# Editing a minibinder against RimM

The target is ribosome maturation factor RimM from Fibrobacter.

Target sequence: MPDSEEYITVCQLMRAHGVKGYIKAMPLTHDLTRCKSLKDVRVQKRNGEVLELTLEDAKQANNLWLLKFKGFDTPEALSPLVNGDVMIPESERLPLPEGEYYLDDLEGFRVHTEDGRDVGEVIEVQELMTVDAFLIKFDLAVQSEFSSKSILAPWIDDCVKEINDEEKFIVCDSDYLKSVCPEER

Starting binder, the first template: MRPRRHIRLNRKALMERLAQLELEDQIDFILNQIRRIIEEIGDPYEARILIDAFLGEYRKAAERYRRRRQ

Structure prediction before any mutation:
């Protein structure tokens, strides 16, 4: 079966809310009103199984969504969906806000340290549920300095200081990168 | 050929949302996220680094939210 379309996660399901089949969800979109336009979605359960579901109601409640799926009318029925991912086709996503990136576009960027040295390459951006990470491969000449051929560096401000999309590099804090490299032993 | 694309929510915004939830929902979400990191990252050293980074970002957001309410 051809896999020609990527899906993106728009929220993570948490736990049942009330007794009528609503479930809390943490929104992963920048626009919290996005839930109002969701209708047909995929839900990937924690066991990996994917369901095609239809929303019959979606409400914003503070910084969470309350979702109601057709056919899931009790907390017991929701049990398999708890902690799952709600996904839509990439073609249905909201446009990126200015200053955000497509993660695939960052693969291949050079890695500079704060002093301007070019020390390696981003070979993958891993989208983790709470903290994304750059898989960085160090150039051979600097591997001894960093005590590693590669590292998985969290994409947080303490580690990644700048992304230069025009010249295709990121700037990382060298002390941070050394602190997350595995020690020999 | 269509490139693969991934949408990224600013993770600082996610931490701000988390820090503003009721405490029970914060705890529930945090525990689930730690579990996911452990399951998805096979190397314990790397998993520890990412869990520490996540909790550090959450702690910063929680402190910022607390200060704004004082």
């Amino acid at each position: 079966m051809p896999d020609s379309e990527e899906y993106i996660t728009v929220c993570q399901l948490m736990r049942a809310h009330g007794v009528k089949g609503y479930i809390k969800a943490m929104p992963l979109t920048h626009d919290l009103t996005r839930c109002k336009s969701l209708k047909d979605v995929r839900v990937q359960k924690r066991n990996g199984e994917v369901l095609e579901l239809t929303l019959e109601d979606a409400k914003q409640a503070n910084n969470l969504w309350l979702l109601k799926f057709k056919g899931f009318d009790t907390p017991e029925a929701l049990s398999p969906l708890v902690n799952g991912d709600v996904m839509i086709p990439e073609s249905e996503r909201l446009p990126l806000p200015e200053g955000e990136y497509y993660l695939d576009d960052l693969e291949g960027f050079r890695v500079h340290t704060e002093d301007g040295r070019d020390v390696g390459e981003v070979i993958e951006v891993q989208e983790l549920m709470t903290v994304d990470a750059f898989l960085i491969k160090f150039d051979l000449a600097v591997q001894s300095e960093f005590s590693s051929k590669s590292i998985l560096a969290p994409w947080i401000d303490d580690c990644v200081k700048e992304i230069n999309d025009e010249e295709k590099f990121i700037v990382c804090d060298s002390d941070y990168l050394k602190s997350v490299c595995p020690e020999e032993r | 050929m269509r490139p693969r694309r991934h949408i990224r929510l600013n993770r600082k915004a996610l931490m701000e949302r988390l820090a503003q939830l009721e405490l029970e929902d914060q705890i529930d979400f945090i525990l689930n996220q730690i579990r996911r990191i452990i399951e998805e990252i096979g190397d314990p050293y790397e998993a520890r680094i990412l869990i520490d980074a996540f909790l550090g970002e959450y702690r910063k957001a929680a402190e910022r939210y607390r200060r704004r309410r004082q």

All structures and outcomes here are computed predictions, with no experimental confirmation.

## Design 1: histidine in place of Arg5, valine in place of Leu9, tryptophan in place of Ala53

Binder Arg5 hydrogen-bonds through its backbone to target Asp104, Leu9 touches target Leu28 and His30, and Ala53 meets target Pro154. When these edits are modeled, the complex is about as stable as before, so the template stays. Trp53 adds target Val131 and Tyr176, perhaps offsetting the lost Asp104 and His30 contacts.

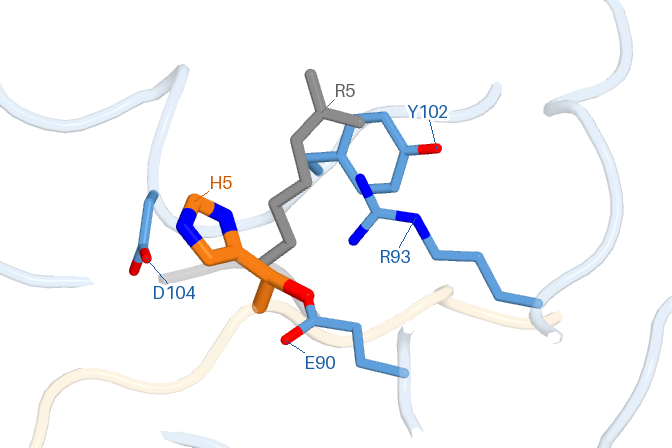
Histidine (orange) in place of Arg5 (gray), with target Tyr102 and Asp104 in blue. Throughout, dashed lines are the polar contacts of just the one model drawn; some don't hold up in repeat predictions, and the text doesn't count them.

## Design 2: lysine in place of Arg8

Binder Arg8 forms a salt bridge with target Asp132 and touches Trp155. The binder bearing lysine is predicted to perform like the template, which stays. Lys8 only grazes target Glu100, suggesting that arginine's contacts are dispensable.

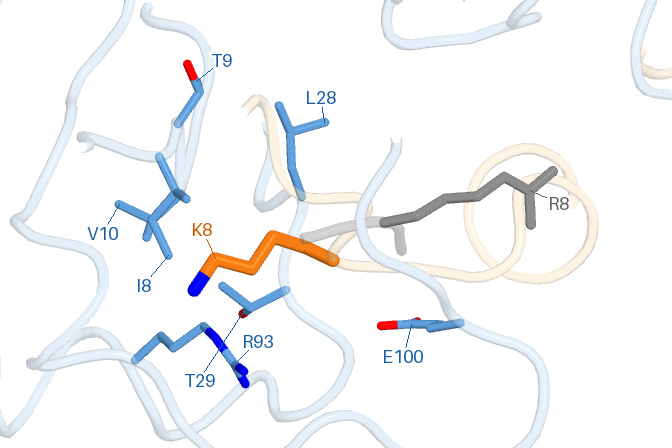
Lysine in place of Arg8, with target Ile8 and Glu100.

## Design 3: lysine in place of Gln33, methionine in place of Ala53

Binder Gln33 hydrogen-bonds to target Gln12 and touches Thr130, while Ala53 meets target Pro154. The predicted consequence for complex formation is a loss. Lys33 merely brushes target Met129 and Met53 finds no lasting partner, so either edit could be responsible.

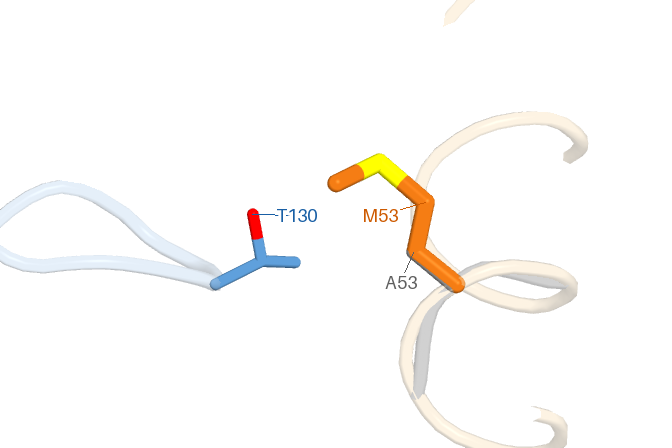
Methionine in place of Ala53, overlaid with the old binder, showing target Thr130.

## Design 4: threonine in place of Ile7, phenylalanine in place of Tyr45, proline in place of Glu57

Binder Ile7 grazes target Leu96, Tyr45 hydrogen-bonds to the target backbone at Val180 and Cys181, and Glu57 touches target Ile156. Relative to the template, the modeled edits seem to disfavor complex formation. Thr7 gains target Glu100, but Phe45 lacks the hydroxyl for those bonds, and Pro57 loses contact and may distort the third helix.

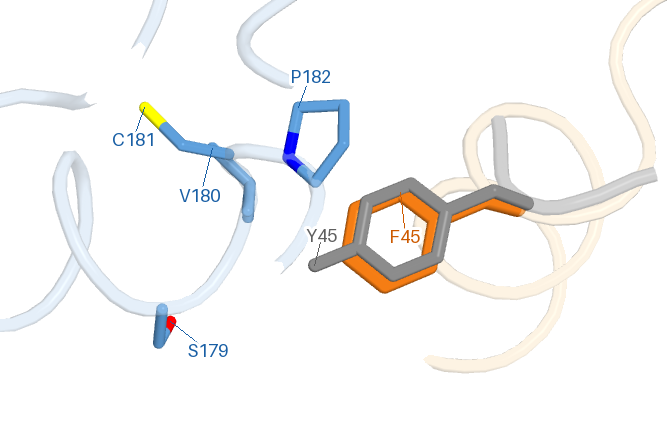
Phenylalanine in place of Tyr45, with target Val180, Cys181 and Pro182.

## Design 5: asparagine in place of Asp28, arginine in place of Phe29, leucine in place of Glu46

Binder Asp28 pairs with target Arg15, Phe29 rests against target Met26 and Thr130, and Glu46 touches target Leu152. Together, the edits are a large predicted setback for binding. The binder cannot be placed reliably, so its contacts are unknown. Putting a charge on a largely nonpolar patch is one plausible cause.

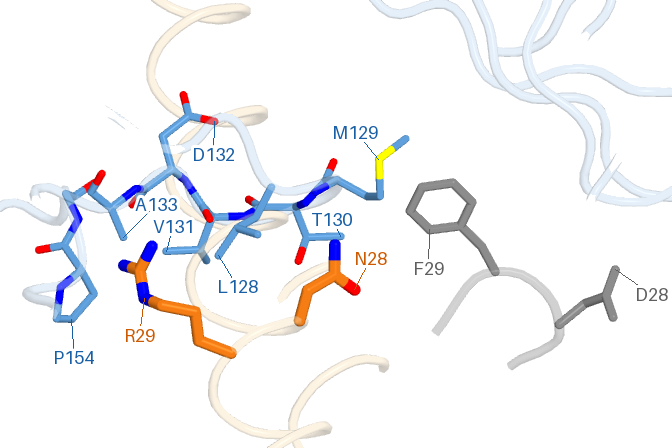
Arginine in place of Phe29 and asparagine in place of Asp28, laid onto the template's pose, with target Met129 and Thr130.

## Design 6: leucine in place of Asn32

Asn32, in the binder's second helix, touches target Asn83. After this edit, the binder is expected to bind tighter, and it becomes the template. Leu32 keeps that contact, adds a backbone hydrogen bond there and reaches target Met14, whose nonpolar side chain probably suits leucine better than an amide.

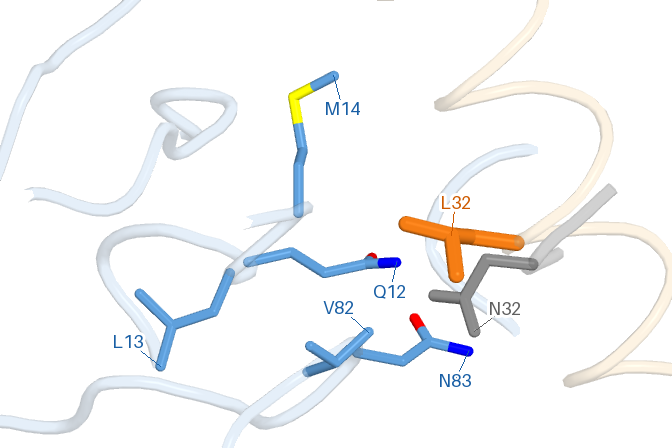
Leucine in place of Asn32, with target Met14 and Asn83.

## Design 7: glutamate in place of Leu9, leucine in place of Phe29

Binder Leu9 lies against target Leu28 and His30, now bonding to Leu28 backbone to backbone. Phe29 spans target Gln12, Met14, Met26 and Thr130. When the edits are modeled, the complex is destabilized. Glu9 disengages and Leu29 keeps only the methionines, suggesting a cost in nonpolar packing.

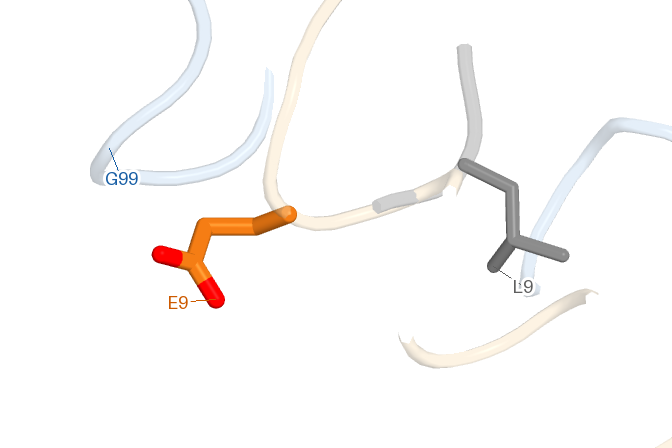
Glutamate in place of Leu9, overlaid with the old binder, showing target Gly99.

## Design 8: glutamine in place of Arg8, tyrosine in place of Phe54

In this template, Arg8 contacts target Ile8 and His30, and Phe54 covers target Thr130 and Val131. The binder bearing both edits is predicted to underperform the template. Gln8 has no stable partner, and Tyr54 trades packing for a hydrogen bond to target Thr130, possibly a poor exchange.

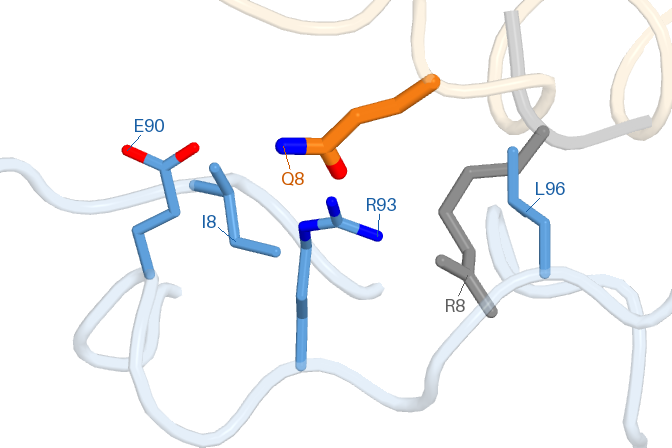
Glutamine in place of Arg8, overlaid with the old binder, showing target Ile8 and Arg93.

## Design 9: glutamine in place of Asp28, asparagine in place of Leu32

Binder Asp28 pairs with target Arg15, and Leu32 touches target Met14 and Asn83. The computed consequence for binding is a loss. Both amides make hydrogen bonds, but Asp28's salt bridge and Leu32's nonpolar contact disappear. Design 6 suggests that restoring asparagine explains at least part of this.

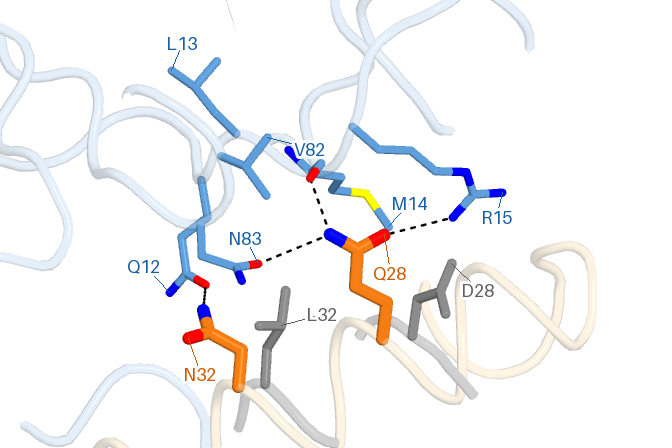
Asparagine in place of Leu32 and glutamine in place of Asp28, with target Met14, Arg15 and Asn83.

## Design 10: serine in place of Arg11, tyrosine in place of Gln33, methionine in place of Phe54

All three original residues touch target Thr130. Arg11 also pairs with target Asp132, and Gln33 hydrogen-bonds to target Gln12, Leu128 and Thr130. Relative to the template, the edits are predicted to disfavor complex formation. Ser11 makes only glancing contact, Tyr33 bonds to the target's Val131 backbone instead, and Met54 touches only Val131. A looser fit around target Thr130 may be responsible.

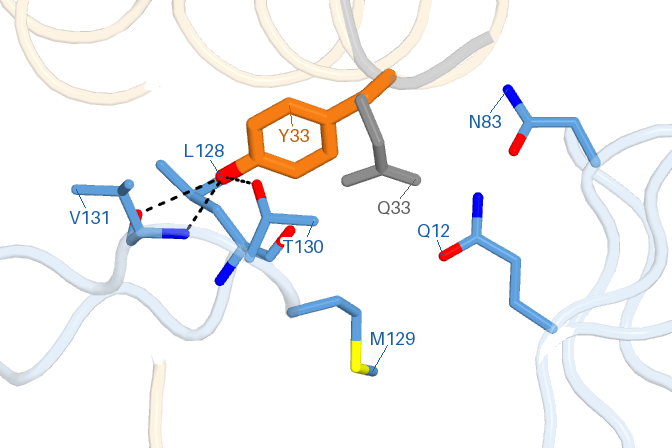
Tyrosine in place of Gln33, with target Leu128, Thr130 and Val131.

## Design 11: tyrosine in place of Arg2

Binder Arg2 forms a salt bridge with target Asp104. Introduced here, tyrosine is neutral for predicted binding and is not kept. It makes no persistent contact, so this bridge near the chain's end probably contributes little.

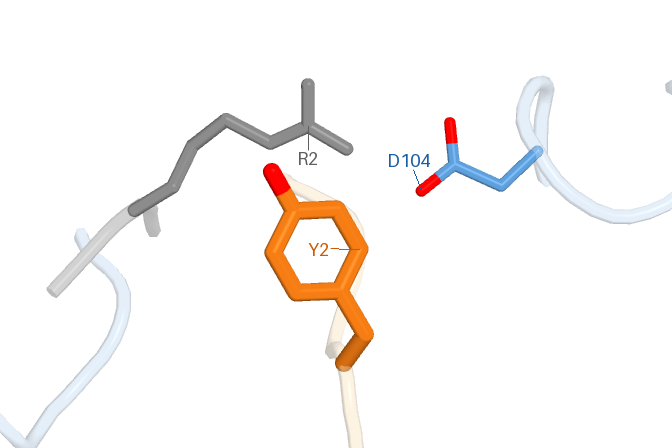
Tyrosine in place of Arg2, overlaid with the old binder, showing target Asp104.

## Design 12: asparagine in place of His6, glutamate in place of Arg8, serine in place of Arg11

Binder His6 touches target Tyr102, Arg8 contacts target Ile8 and His30, and Arg11 meets target Thr130 and Asp132. After these edits, the binder is expected to bind tighter, and all three enter the template. Asn6 keeps its partner and Ser11 gives up a salt bridge. Glu8 pairs with target Arg34 and hydrogen-bonds to target Thr29 and Leu94. The charge reversal plausibly helps, though no design isolates it.

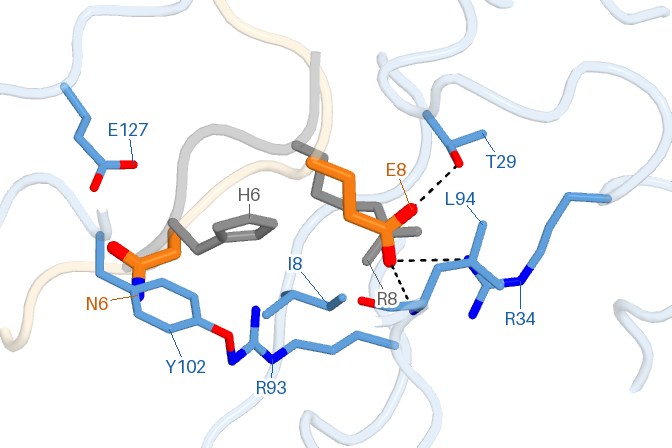
Glutamate in place of Arg8 and asparagine in place of His6, with target Thr29, Arg34 and Tyr102.

## Design 13: glycine in place of Arg36, glutamine in place of Glu39

Binder Arg36 hydrogen-bonds to target Asn83 and pairs with Asp85, while Glu39 pairs with target Arg46. When the edits are modeled, the complex is destabilized. Neither replacement holds on to the target. The lost salt bridges probably matter, and glycine may also loosen the second helix.

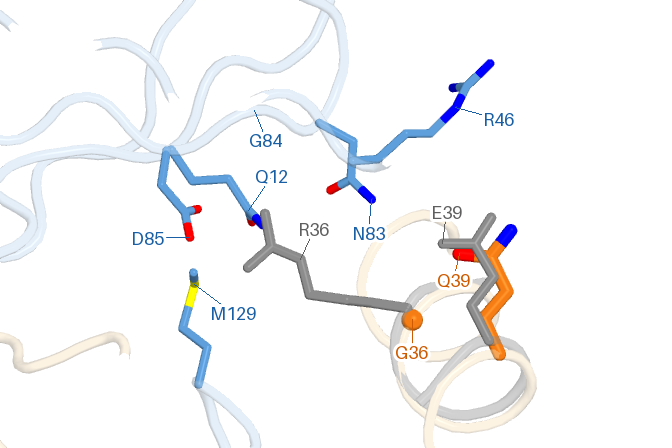
Glycine in place of Arg36 and glutamine in place of Glu39, with target Arg46, Asn83 and Asp85.

## Design 14: tyrosine in place of both Leu14 and Glu40

Leu14, in the binder's first helix, nestles among target Met26, Leu28, Met129 and Thr130. Glu40 pairs with target Arg46. The binder bearing both tyrosines is predicted to fall far below the template. Tyr14 retains only target Leu28, perhaps being too bulky for the pocket, while Tyr40 swaps its salt bridge for contact with target Leu128.

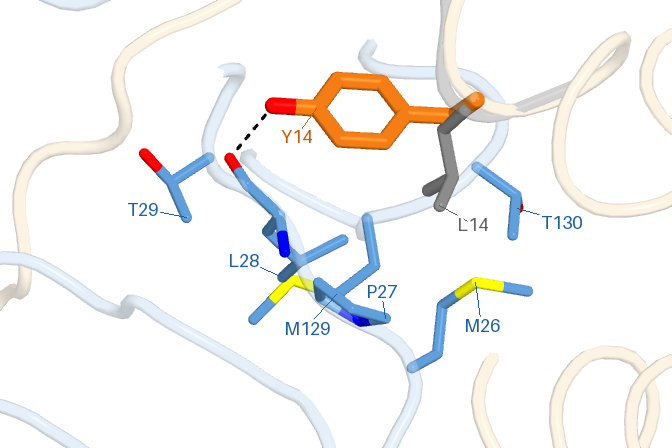
Tyrosine in place of Leu14, with target Met26, Leu28, Met129 and Thr130.

## Design 15: proline in place of Glu24, glutamate in place of Asp25

Binder Glu24 and Asp25 pair with target Arg15 and Lys24, respectively. Relative to the template, the modeled edits seem to disfavor complex formation. Glu25 preserves its salt bridge, whereas Pro24 cannot, which may explain the decline.

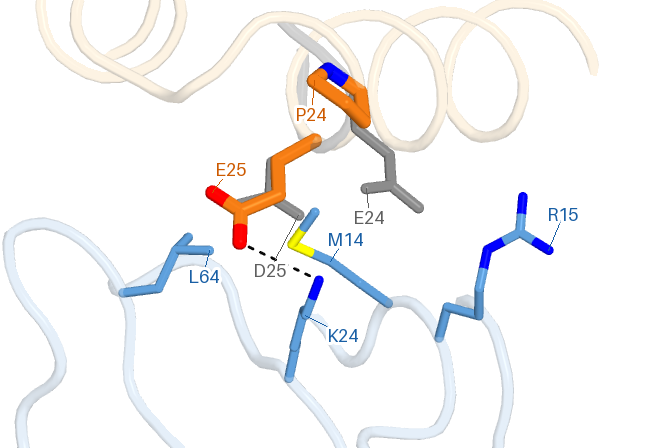
Glutamate in place of Asp25 and proline in place of Glu24, with target Arg15 and Lys24.

## Design 16: glutamate in place of Ala13, alanine in place of Glu46

Binder Ala13 has no regular partner, and Glu46 touches target Leu152. Introduced together, the edits are a predicted improvement for binding, and both join the template. Glu13 reaches target His30 and hydrogen-bonds to it, while Ala46 loses contact. The new bond may help, as may removing a charge beside the target's leucine.

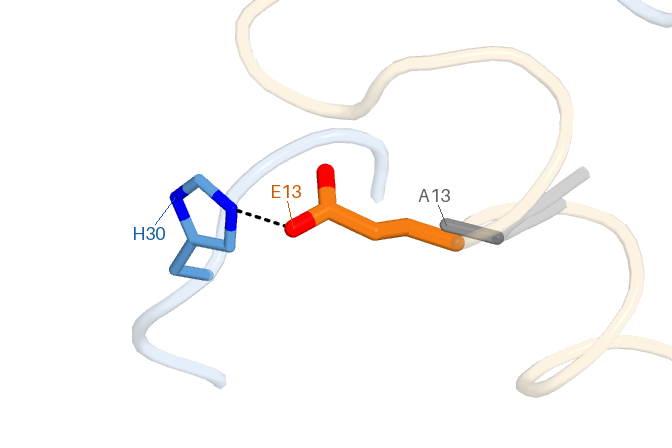
Glutamate in place of Ala13, with target His30.

## Design 17: phenylalanine in place of both Arg2 and Leu18, methionine in place of Leu9

Binder Arg2 bonds through its backbone to target Arg93, Leu9 lies along target Leu28 to His30, and Leu18 touches target Met26. After these edits, the binder is expected to bind more loosely. Both phenylalanines only skim the target, and Met9 loses target His30 and the backbone bond to Leu28, suggesting that the leucines fit better.

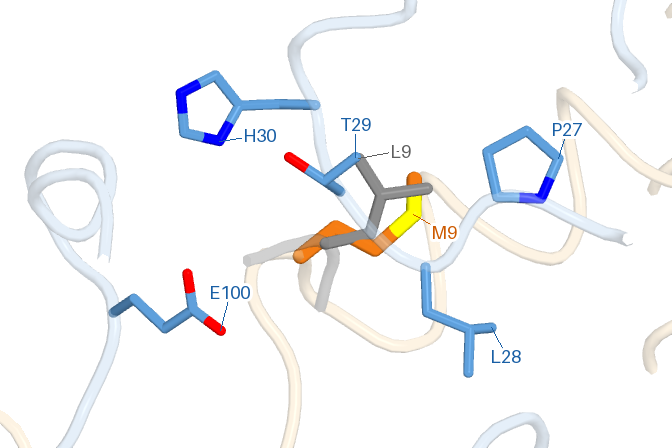
Methionine in place of Leu9, with target Leu28, Thr29 and His30.

## The resulting binder

Design 16 is the best overall, with far better predicted binding than the start. It carries Asn6, Glu8, Ser11, Glu13, Leu32 and Ala46.

Final sequence: MRPRRNIELNSKELMERLAQLELEDQIDFILLQIRRIIEEIGDPYAARILIDAFLGEYRKAAERYRRRRQ

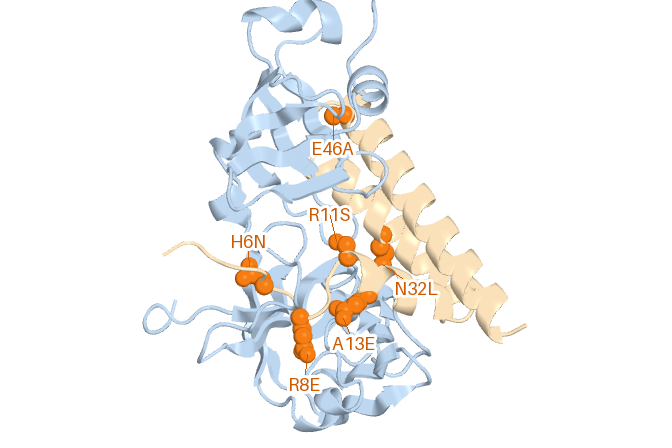
The final complex, with the target pale blue, the binder pale orange and side chains that differ from the start as orange spheres.

## What RimM wants from a binder

The predictions favor a nonpolar center, with binder Leu9, Leu14, Phe29, Leu32 and Phe54 covering target Met14, Met26, Leu28 and Thr130. Only Leu32's benefit is isolated; the rest is inferred from contacts and combined edits.

Around that center, they favor complementary charges: binder Glu8, Asp25, Asp28, Arg36 and Glu39 facing target Arg34, Lys24, Arg15, Asp85 and Arg46, respectively. Binder Glu13, Gln33 and Tyr45 supply hydrogen bonds.

The predictions argue against charge at binder positions 9 and 29, aromatic bulk at 14, glycine at 36, and proline at 24 or 57, although each is tested only alongside other edits.